Engineer: The target is a bacterial DUF3783 domain-containing protein, with this sequence: MSGTTFKKVEASTRSLYGPRAMLVCGFSPADQDKLMRMTGDMGLSPLPMIFTTETDGTVCLGDLVNRPDQSGRGGDSPGLARAIVLSGITEAELHRILTAYRESGLPRPLWATLTPTSENWPLSELLAELDAERRAMENRKQP

The starting minibinder is: MVEYENVEPSQIYDYVRDVLDHKGVTKFELNLVHGSIIFRKRSERSGILYYFIVDYFERDGKNILEVYVYREN

Predicted starting complex, target first:
Amino acid sequence: MSGTTFKKVEASTRSLYGPRAMLVCGFSPADQDKLMRMTGDMGLSPLPMIFTTETDGTVCLGDLVNRPDQSGRGGDSPGLARAIVLSGITEAELHRILTAYRESGLPRPLWATLTPTSENWPLSELLAELDAERRAMENRKQP
Amino acid sequence: MVEYENVEPSQIYDYVRDVLDHKGVTKFELNLVHGSIIFRKRSERSGILYYFIVDYFERDGKNILEVYVYREN
């Protein structure tokens, strides 16, 4: 018999690794506006949003997340995968962002958090790794 | 993130176990009450500390299970 009961665990205020930022890749200007509206409506502490350009695929994640906030002046990266990388937010904020995004109607992105390992990766390498991981999990047989 | 459609409550544990096992996490307790849970587990294989978020909800008349996996280190 599978375990069908969850015990709800309160999300902590512990911060994840990295400087506080939301790195946004592969979103159209219209979808960027929707994303900014979503985050603005959540009442979070100020959250810098960095929108990548097409040439940012070669830039390390650590450099990208340290860029100034670009809310309202988004980049456009149609050649890169749709992805959101979260840095330096709390566990509670992570859950709130995922929940709000699901309700926003925006297309599903690749999700990641910044780590000491990945901060030295070029953005394109992270995107490839996330896509490969998604495909590997989709190819597993269902229980 | 992995998403499954048309998941019955009795199947949730097996789907989550498969995702966690892929990451080298074999010991966990899963008790769904309402909505979602977040928990942290260390991989027995790699030592990597992962965050798992398990959301079970209805969308367009279908029961949806989403499992998010993030690493801390």

Analyst: All structures and binding outcomes discussed here are computed predictions, not measurements.

Engineer: With the starting design as the parent, what's the predicted effect of Ile37Leu + Asp55Pro on binding?

Analyst: Negative. In the parent, strand 2's Ile37 grazes target Val9, and strand 3's Asp55 forms a salt bridge with target Arg102. The variant cannot be placed reliably. Proline removes the charge and suits strands poorly, a plausible cause, though the edits aren't separated.

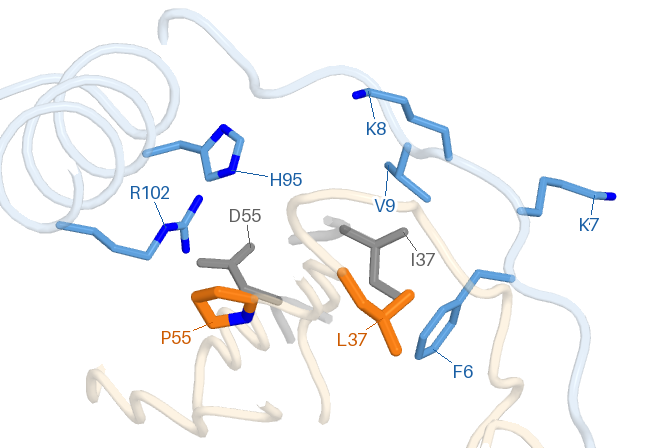
Ile37Leu + Asp55Pro is laid onto the parent's pose, with old side chains gray, new ones orange, and target residues, including Val9, His95 and Arg102, blue. Dashes in these pictures mark polar contacts in a single prediction; the text goes by what most predictions agree on, which may be fewer bonds.

Engineer: Summarise the expected binding consequence of Arg17Phe + Asn31Trp.

Analyst: Reduced binding is predicted. The binder's helical Arg17 has no consistent target contact, while its loop residue Asn31 rests against target Thr5 and Phe6. Tryptophan may be a poor fit there, but the variant's placement is uncertain and either edit could be responsible.

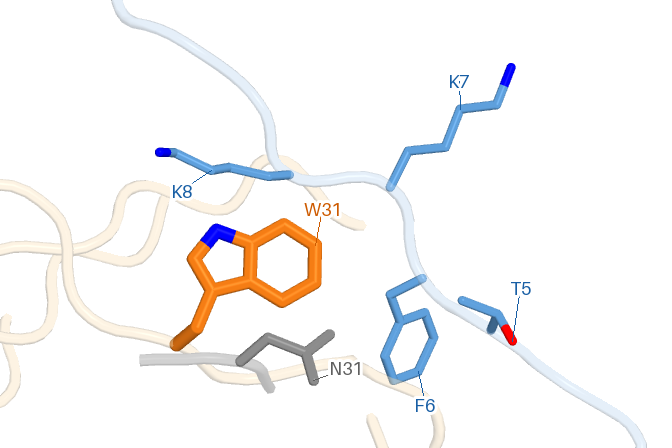
Asn31Trp is shown beside target Thr5, Phe6, Lys7 and Lys8.

Engineer: How would you characterise the impact of Asn31Ser + Ile37Lys on the bound state?

Analyst: The modelled bound state is destabilised. Serine shortens the side chain that meets target Thr5 and Phe6, and lysine brings charge to a position near target Val9. No dependable arrangement emerges to show which matters.

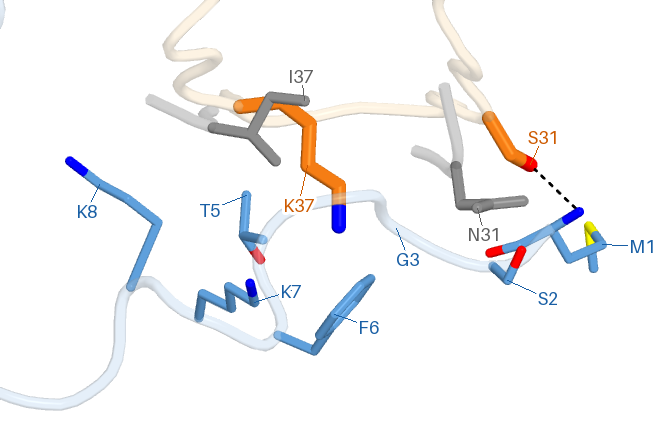
Asn31Ser + Ile37Lys is shown with the target's N-terminal stretch, including Thr5 and Phe6.

Engineer: What's the computed effect of Leu30Val on binding?

Analyst: Negative. This binder loop leucine has no lasting contact with the target, and the version with the smaller valine docks ambiguously. The contacts don't explain the loss.

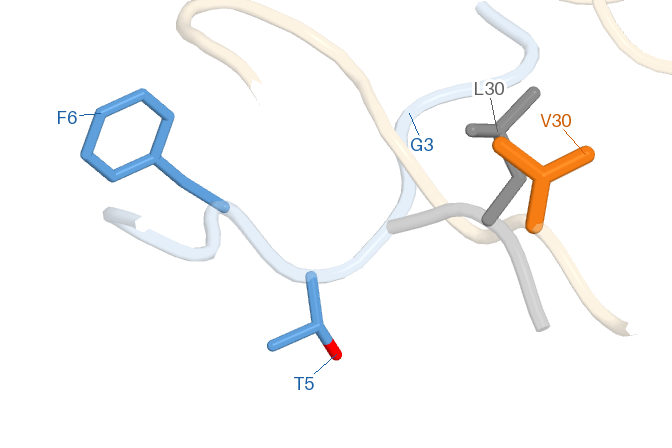
Leu30Val is shown with target Gly3, Thr5 and Phe6.

Engineer: Sum up the consequence of Asn31Ser + Ser36Val.

Analyst: Binding is expected to weaken. The parent's Ser36, on strand 2, hydrogen-bonds to target His95, which a valine side chain cannot do. However, the loop residue against target Thr5 and Phe6 changes too, and the new geometry is unresolved, so the cause stays open.

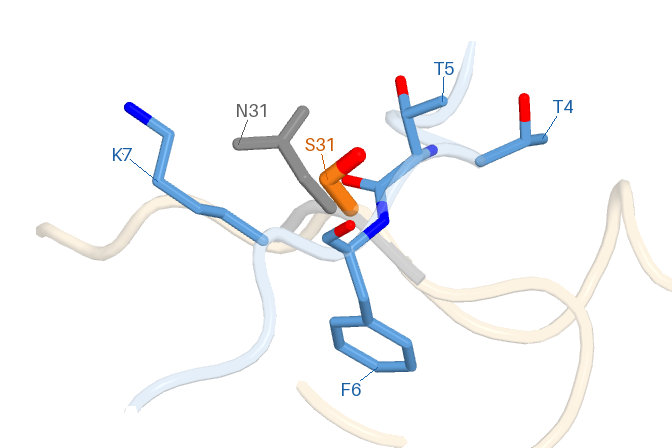
Asn31Ser is overlaid on the parent's pose near target Thr5 and Phe6.

Engineer: How does Phe57Tyr affect the bound state?

Analyst: It is destabilised in the prediction. Binder Phe57, on strand 3, lies against target Arg102. Tyrosine adds only a hydroxyl, yet the variant has no trustworthy placement, so the contacts offer no clear reason.

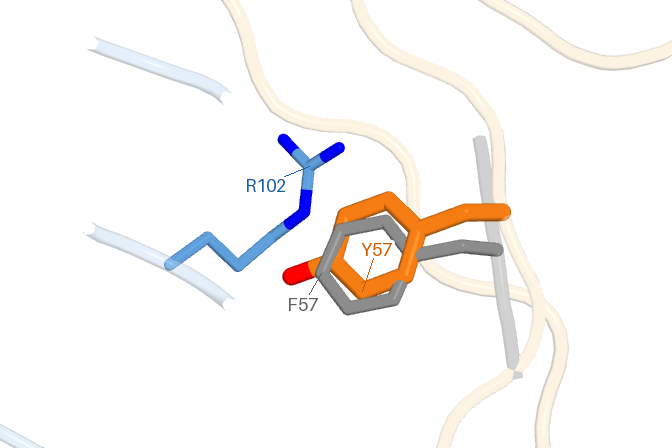
Phe57Tyr is shown beside target Arg102.

Engineer: And the predicted effect of Phe57Val?

Analyst: Negative. Valine lacks the broad ring that meets target Arg102 and may cover it less well. That is tentative, since the docking is uncertain and tyrosine also loses despite keeping the ring.

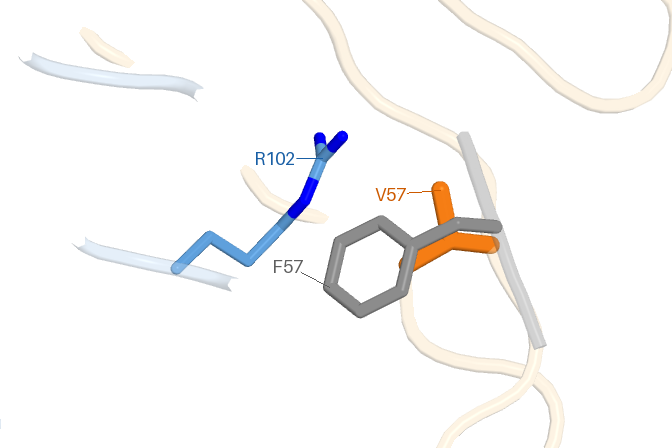
Phe57Val is shown with target Arg102.

Engineer: Summarise what Arg17Met + Asn31Asp does to binding.

Analyst: Predicted binding is reduced. Methionine removes a helix charge with no regular target partner, while aspartate adds a negative charge where the parent touches target Thr5 and Phe6. The resulting complex is poorly defined. Each Asn31 replacement so far loses, but always alongside another edit.

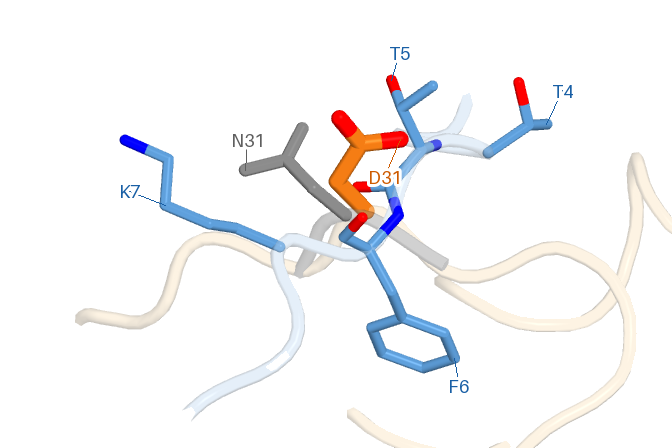
Asn31Asp is superimposed on the parent's pose beside target Thr5 and Phe6.

Engineer: How would you describe the impact of Lys23Arg on the bound state?

Analyst: The computed complex is less stable. Lys23, on the binder's helix, forms a salt bridge with target Glu133. Arginine keeps the positive charge, so charge alone can't explain this, and its own contacts can't be established.

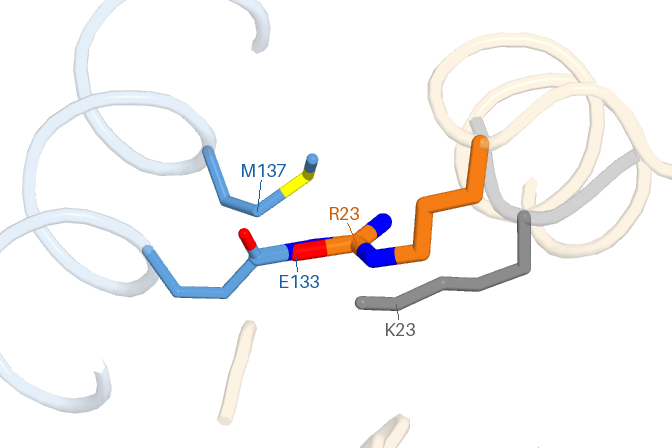
Lys23Arg is shown with target Glu133 and Met137.

Engineer: What's the predicted effect of Leu30Gln + Arg71Phe on binding?

Analyst: Negative, so the starting design remains the parent. Its loop residue Leu30 has no steady target partner, and strand 4's Arg71 makes a backbone hydrogen bond to target Thr113. Phenylalanine could in principle keep that bond, and without a reliable pose the loss is unexplained.

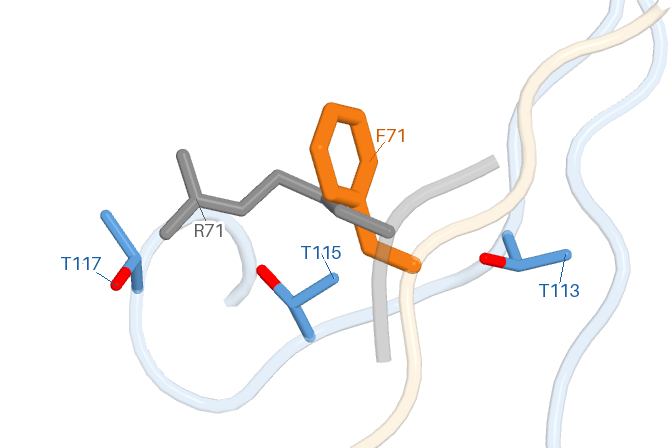
Arg71Phe is laid onto the parent's pose near target Thr113, Thr115 and Thr117.

Engineer: Summarise the binding consequence of Tyr70Phe.

Analyst: Greatly enhanced binding is predicted, and this variant becomes the parent. On strand 4, either ring nestles against target Leu94, Leu98, Trp111, Ala112 and Thr113, though the binder's pose shifts. The patch is largely nonpolar, so phenylalanine probably avoids the cost of burying a hydroxyl without a good hydrogen-bond partner.

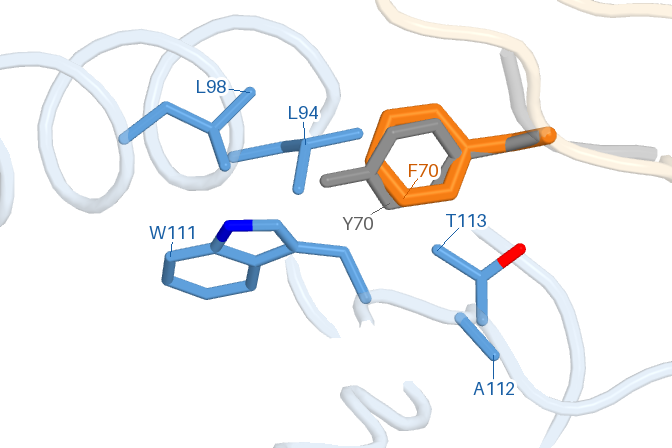
Tyr70Phe is shown among target Leu94, Leu98, Trp111, Ala112 and Thr113.

Engineer: How would you characterise the impact of Ile37Ala + Tyr51Leu on the bound state?

Analyst: The modelled bound state is stabilised, and both edits join the parent. Ala37 brushes target Val9, whereas Ile37 has no consistent contact in the shifted pose. On strand 3, Tyr51's packing against target Leu94 gives way to Leu51's light touch on Glu91 and Leu94. Binder Arg71 also loses its packing against target Thr115. Smaller side chains may let the sheet settle more comfortably, but the contacts don't establish that, and neither edit earns sole credit.

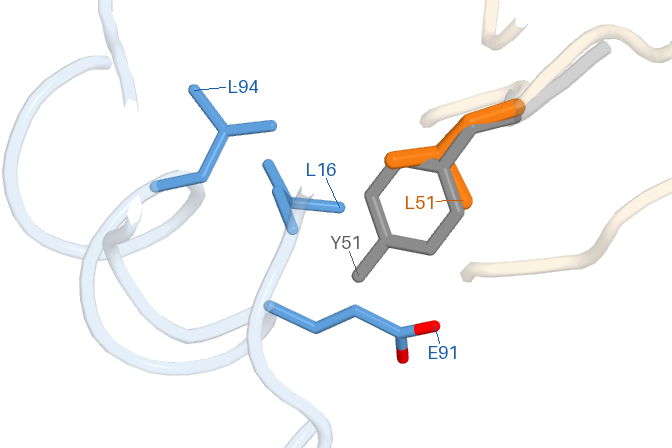
Tyr51Leu is shown with target Leu16, Glu91 and Leu94.

Engineer: What's the expected effect of Tyr68Asn on binding?

Analyst: Neutral, roughly, so the parent stays. Strand 4's Tyr68 touches target Leu98 and Trp111, while asparagine reaches only Leu98. Binder Ser36 loses its hydrogen bond to target His95, and binder Glu3 and Glu66 stop packing against target Arg108 and Arg102, respectively. It is unclear why these losses cost so little.

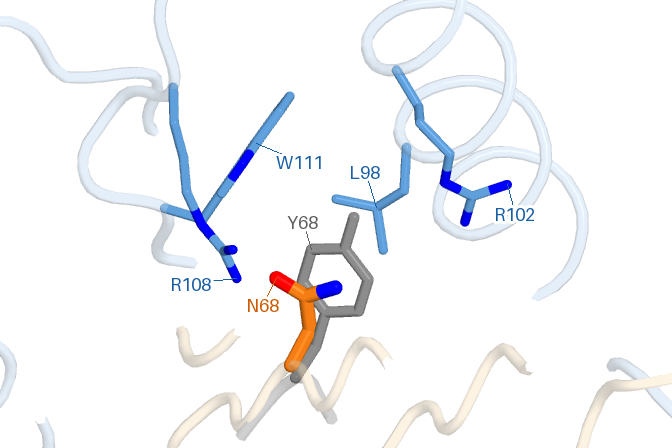
Tyr68Asn is shown with target Leu98, Arg102, Arg108 and Trp111.

Engineer: Sum up the consequence of Phe57Leu.

Analyst: Predicted binding is essentially unaltered, and the edit isn't kept. Leucine still lies against target Arg102, suggesting that this parent needs no ring there. Binder Asp55 gains packing against target His95 as binder Ser36 loses its bond to it, and binder Arg59 approaches the like charge of target Arg102.

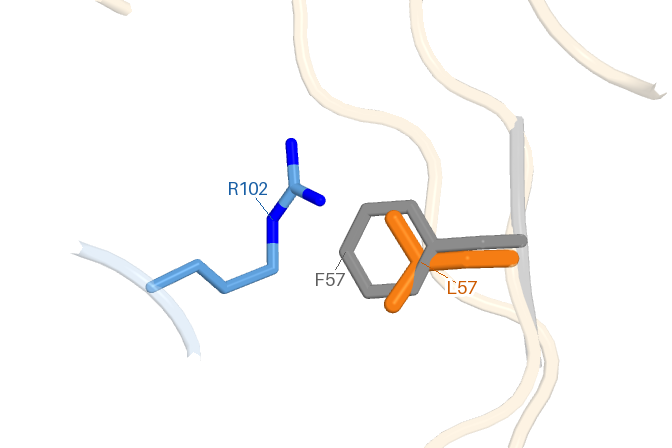
Phe57Leu is shown next to target Arg102.

Engineer: What does His22Asn do to the bound state?

Analyst: It is about as stable in the prediction, so the parent keeps histidine. Both residues pack from the binder's helix against target Met137 and Arg140, which may explain the tolerance. Binder Asn31 also picks up contact with target Thr4.

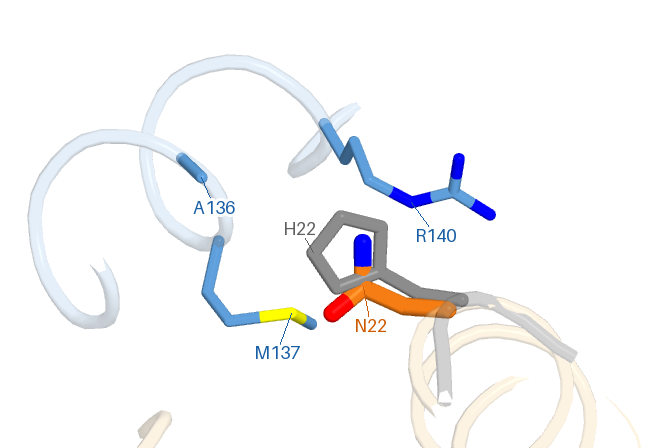
His22Asn is shown with target Ala136, Met137 and Arg140.

Engineer: What's the computed effect of Asp21Ile on binding?

Analyst: About neutral, and it isn't carried forward. This helix aspartate only skims target Arg140, and isoleucine makes no persistent contact, so there seems to be little to lose.

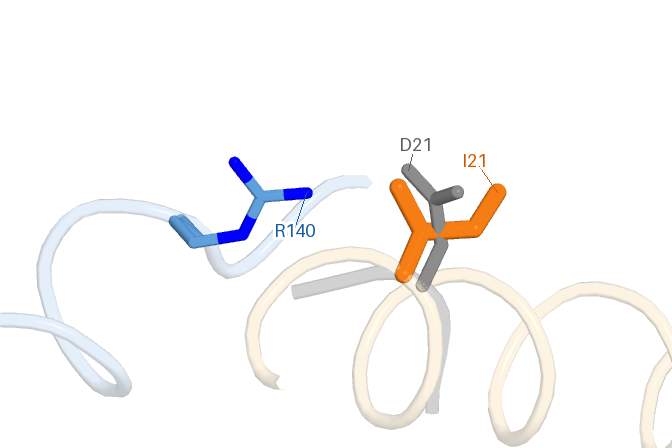
Asp21Ile is shown with target Arg140.

Engineer: Summarise the binding consequence of Val2Phe + His22Gln.

Analyst: Binding is expected to stay much the same, and the parent stands. On strand 1, Phe2 keeps valine's contact with target Met137 but not Lys141. Gln22, like histidine, meets target Met137 and Arg140. Binder Glu3 and Tyr4 let go of target Lys141, and binder Asp18 loses its backbone bond to target Arg140. New packing of binder Asp14 against target Pro143, and binder Asp55 against target His95, may compensate.

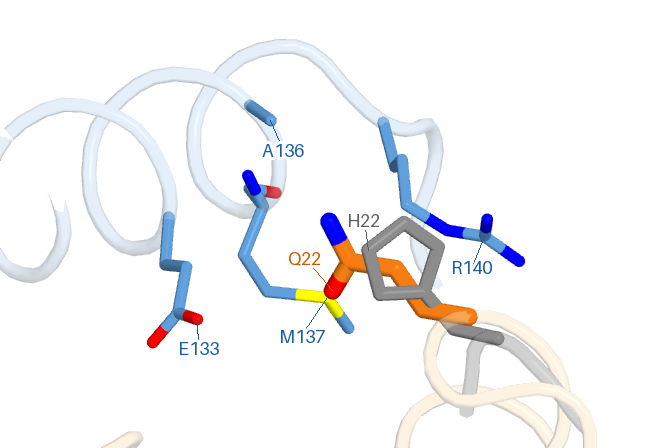
His22Gln is shown with target Glu133, Ala136, Met137 and Arg140.

Engineer: How would you characterise the impact of Ala37Arg on the bound state?

Analyst: Its modelled stability is about unaltered, so alanine stays. The faint touch on target Val9 disappears, and arginine finds no steady partner. Binder Glu3 and Glu66 also lose packing against target Arg108 and Arg102, respectively. Position 37 appears peripheral in this pose.

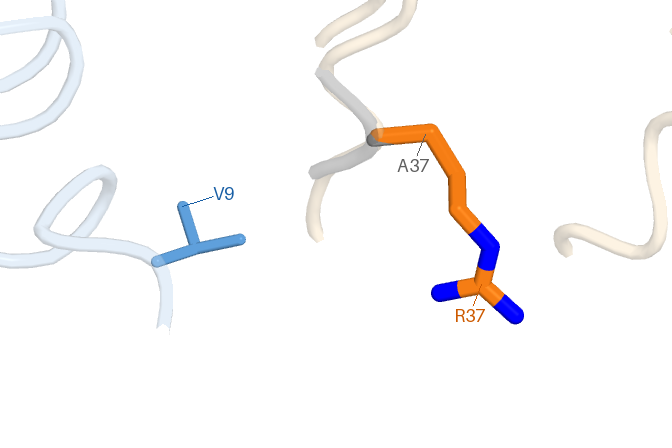
Ala37Arg is shown with target Val9.

Engineer: What's the predicted effect of Asp55Asn + Phe70Tyr on binding?

Analyst: Strongly negative, so neither edit is kept. Binder Asp55 hydrogen-bonds to target His95 and forms a salt bridge with Arg102, whereas neutral asparagine scarcely reaches either. Binder Glu66 loses packing against target Arg102, while binder Ser36 gains some against target His95. Tyr70 keeps phenylalanine's neighbours but returns a hydroxyl to the target's nonpolar patch. The earlier Tyr70Phe result suggests that hydroxyl contributes, while the cost of Asp55Asn alone is unknown.

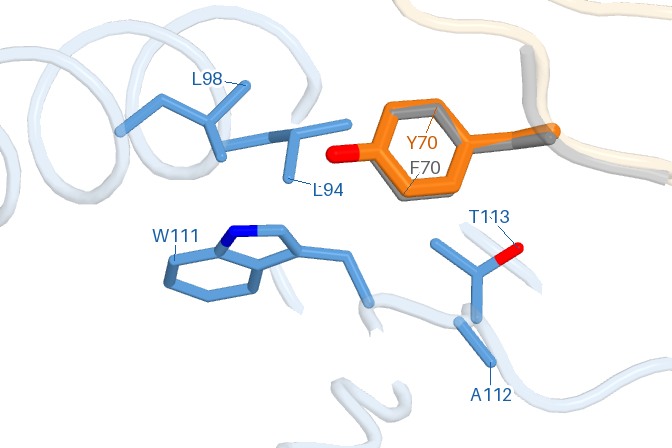
Phe70Tyr is shown among target Leu94, Leu98, Trp111, Ala112 and Thr113.

Engineer: Which design comes out best overall?

Analyst: The one carrying Ile37Ala + Tyr51Leu + Tyr70Phe. It is predicted to bind far better than the start, with a confidently modelled interface. Its sequence is: MVEYENVEPSQIYDYVRDVLDHKGVTKFELNLVHGSAIFRKRSERSGILYLFIVDYFERDGKNILEVYVFREN

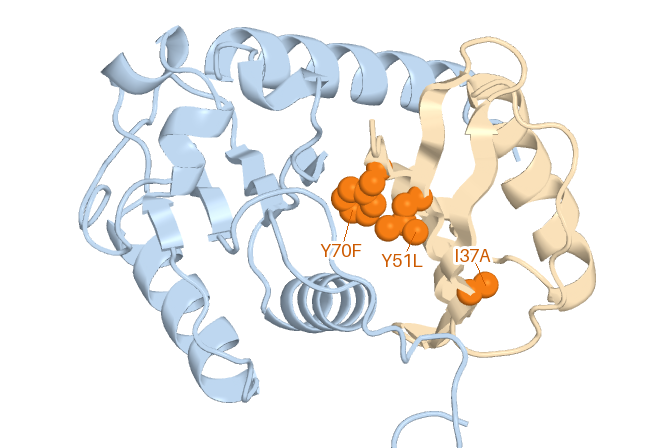
The final complex is shown with the target pale blue, the binder pale orange, and the side chains from Ile37Ala + Tyr51Leu + Tyr70Phe as orange spheres.

Engineer: What does this target want from a binder?

Analyst: Most clearly, the predictions favor phenylalanine at binder position 70, against the target's nonpolar patch around Leu94, Leu98 and Trp111. They also favor the binder's Ala37 and Leu51 as a pair.

Around that core, acidic binder residues meet target arginines: Asp55 and Glu66 pair with Arg102, Glu3 with Arg108, and Asp18 with Arg140. Binder Arg40 pairs with target Glu91, binder Val2 and Val19 cover target Met137, and binder Arg71 and Asn73 make backbone hydrogen bonds to target Thr113 and Thr117. No variant isolates the worth of these contacts.

With Phe70, Ala37 and Leu51 in the parent, the binder tolerates asparagine or glutamine at 22, isoleucine at 21, arginine at 37, leucine at 57 and asparagine at 68. The uniform losses from the starting design may partly reflect a fragile parent, so they are weaker guides to individual positions. The predictions argue chiefly against a hydroxyl on ring 70 and, less certainly, against replacing the acid at 55 with proline or asparagine.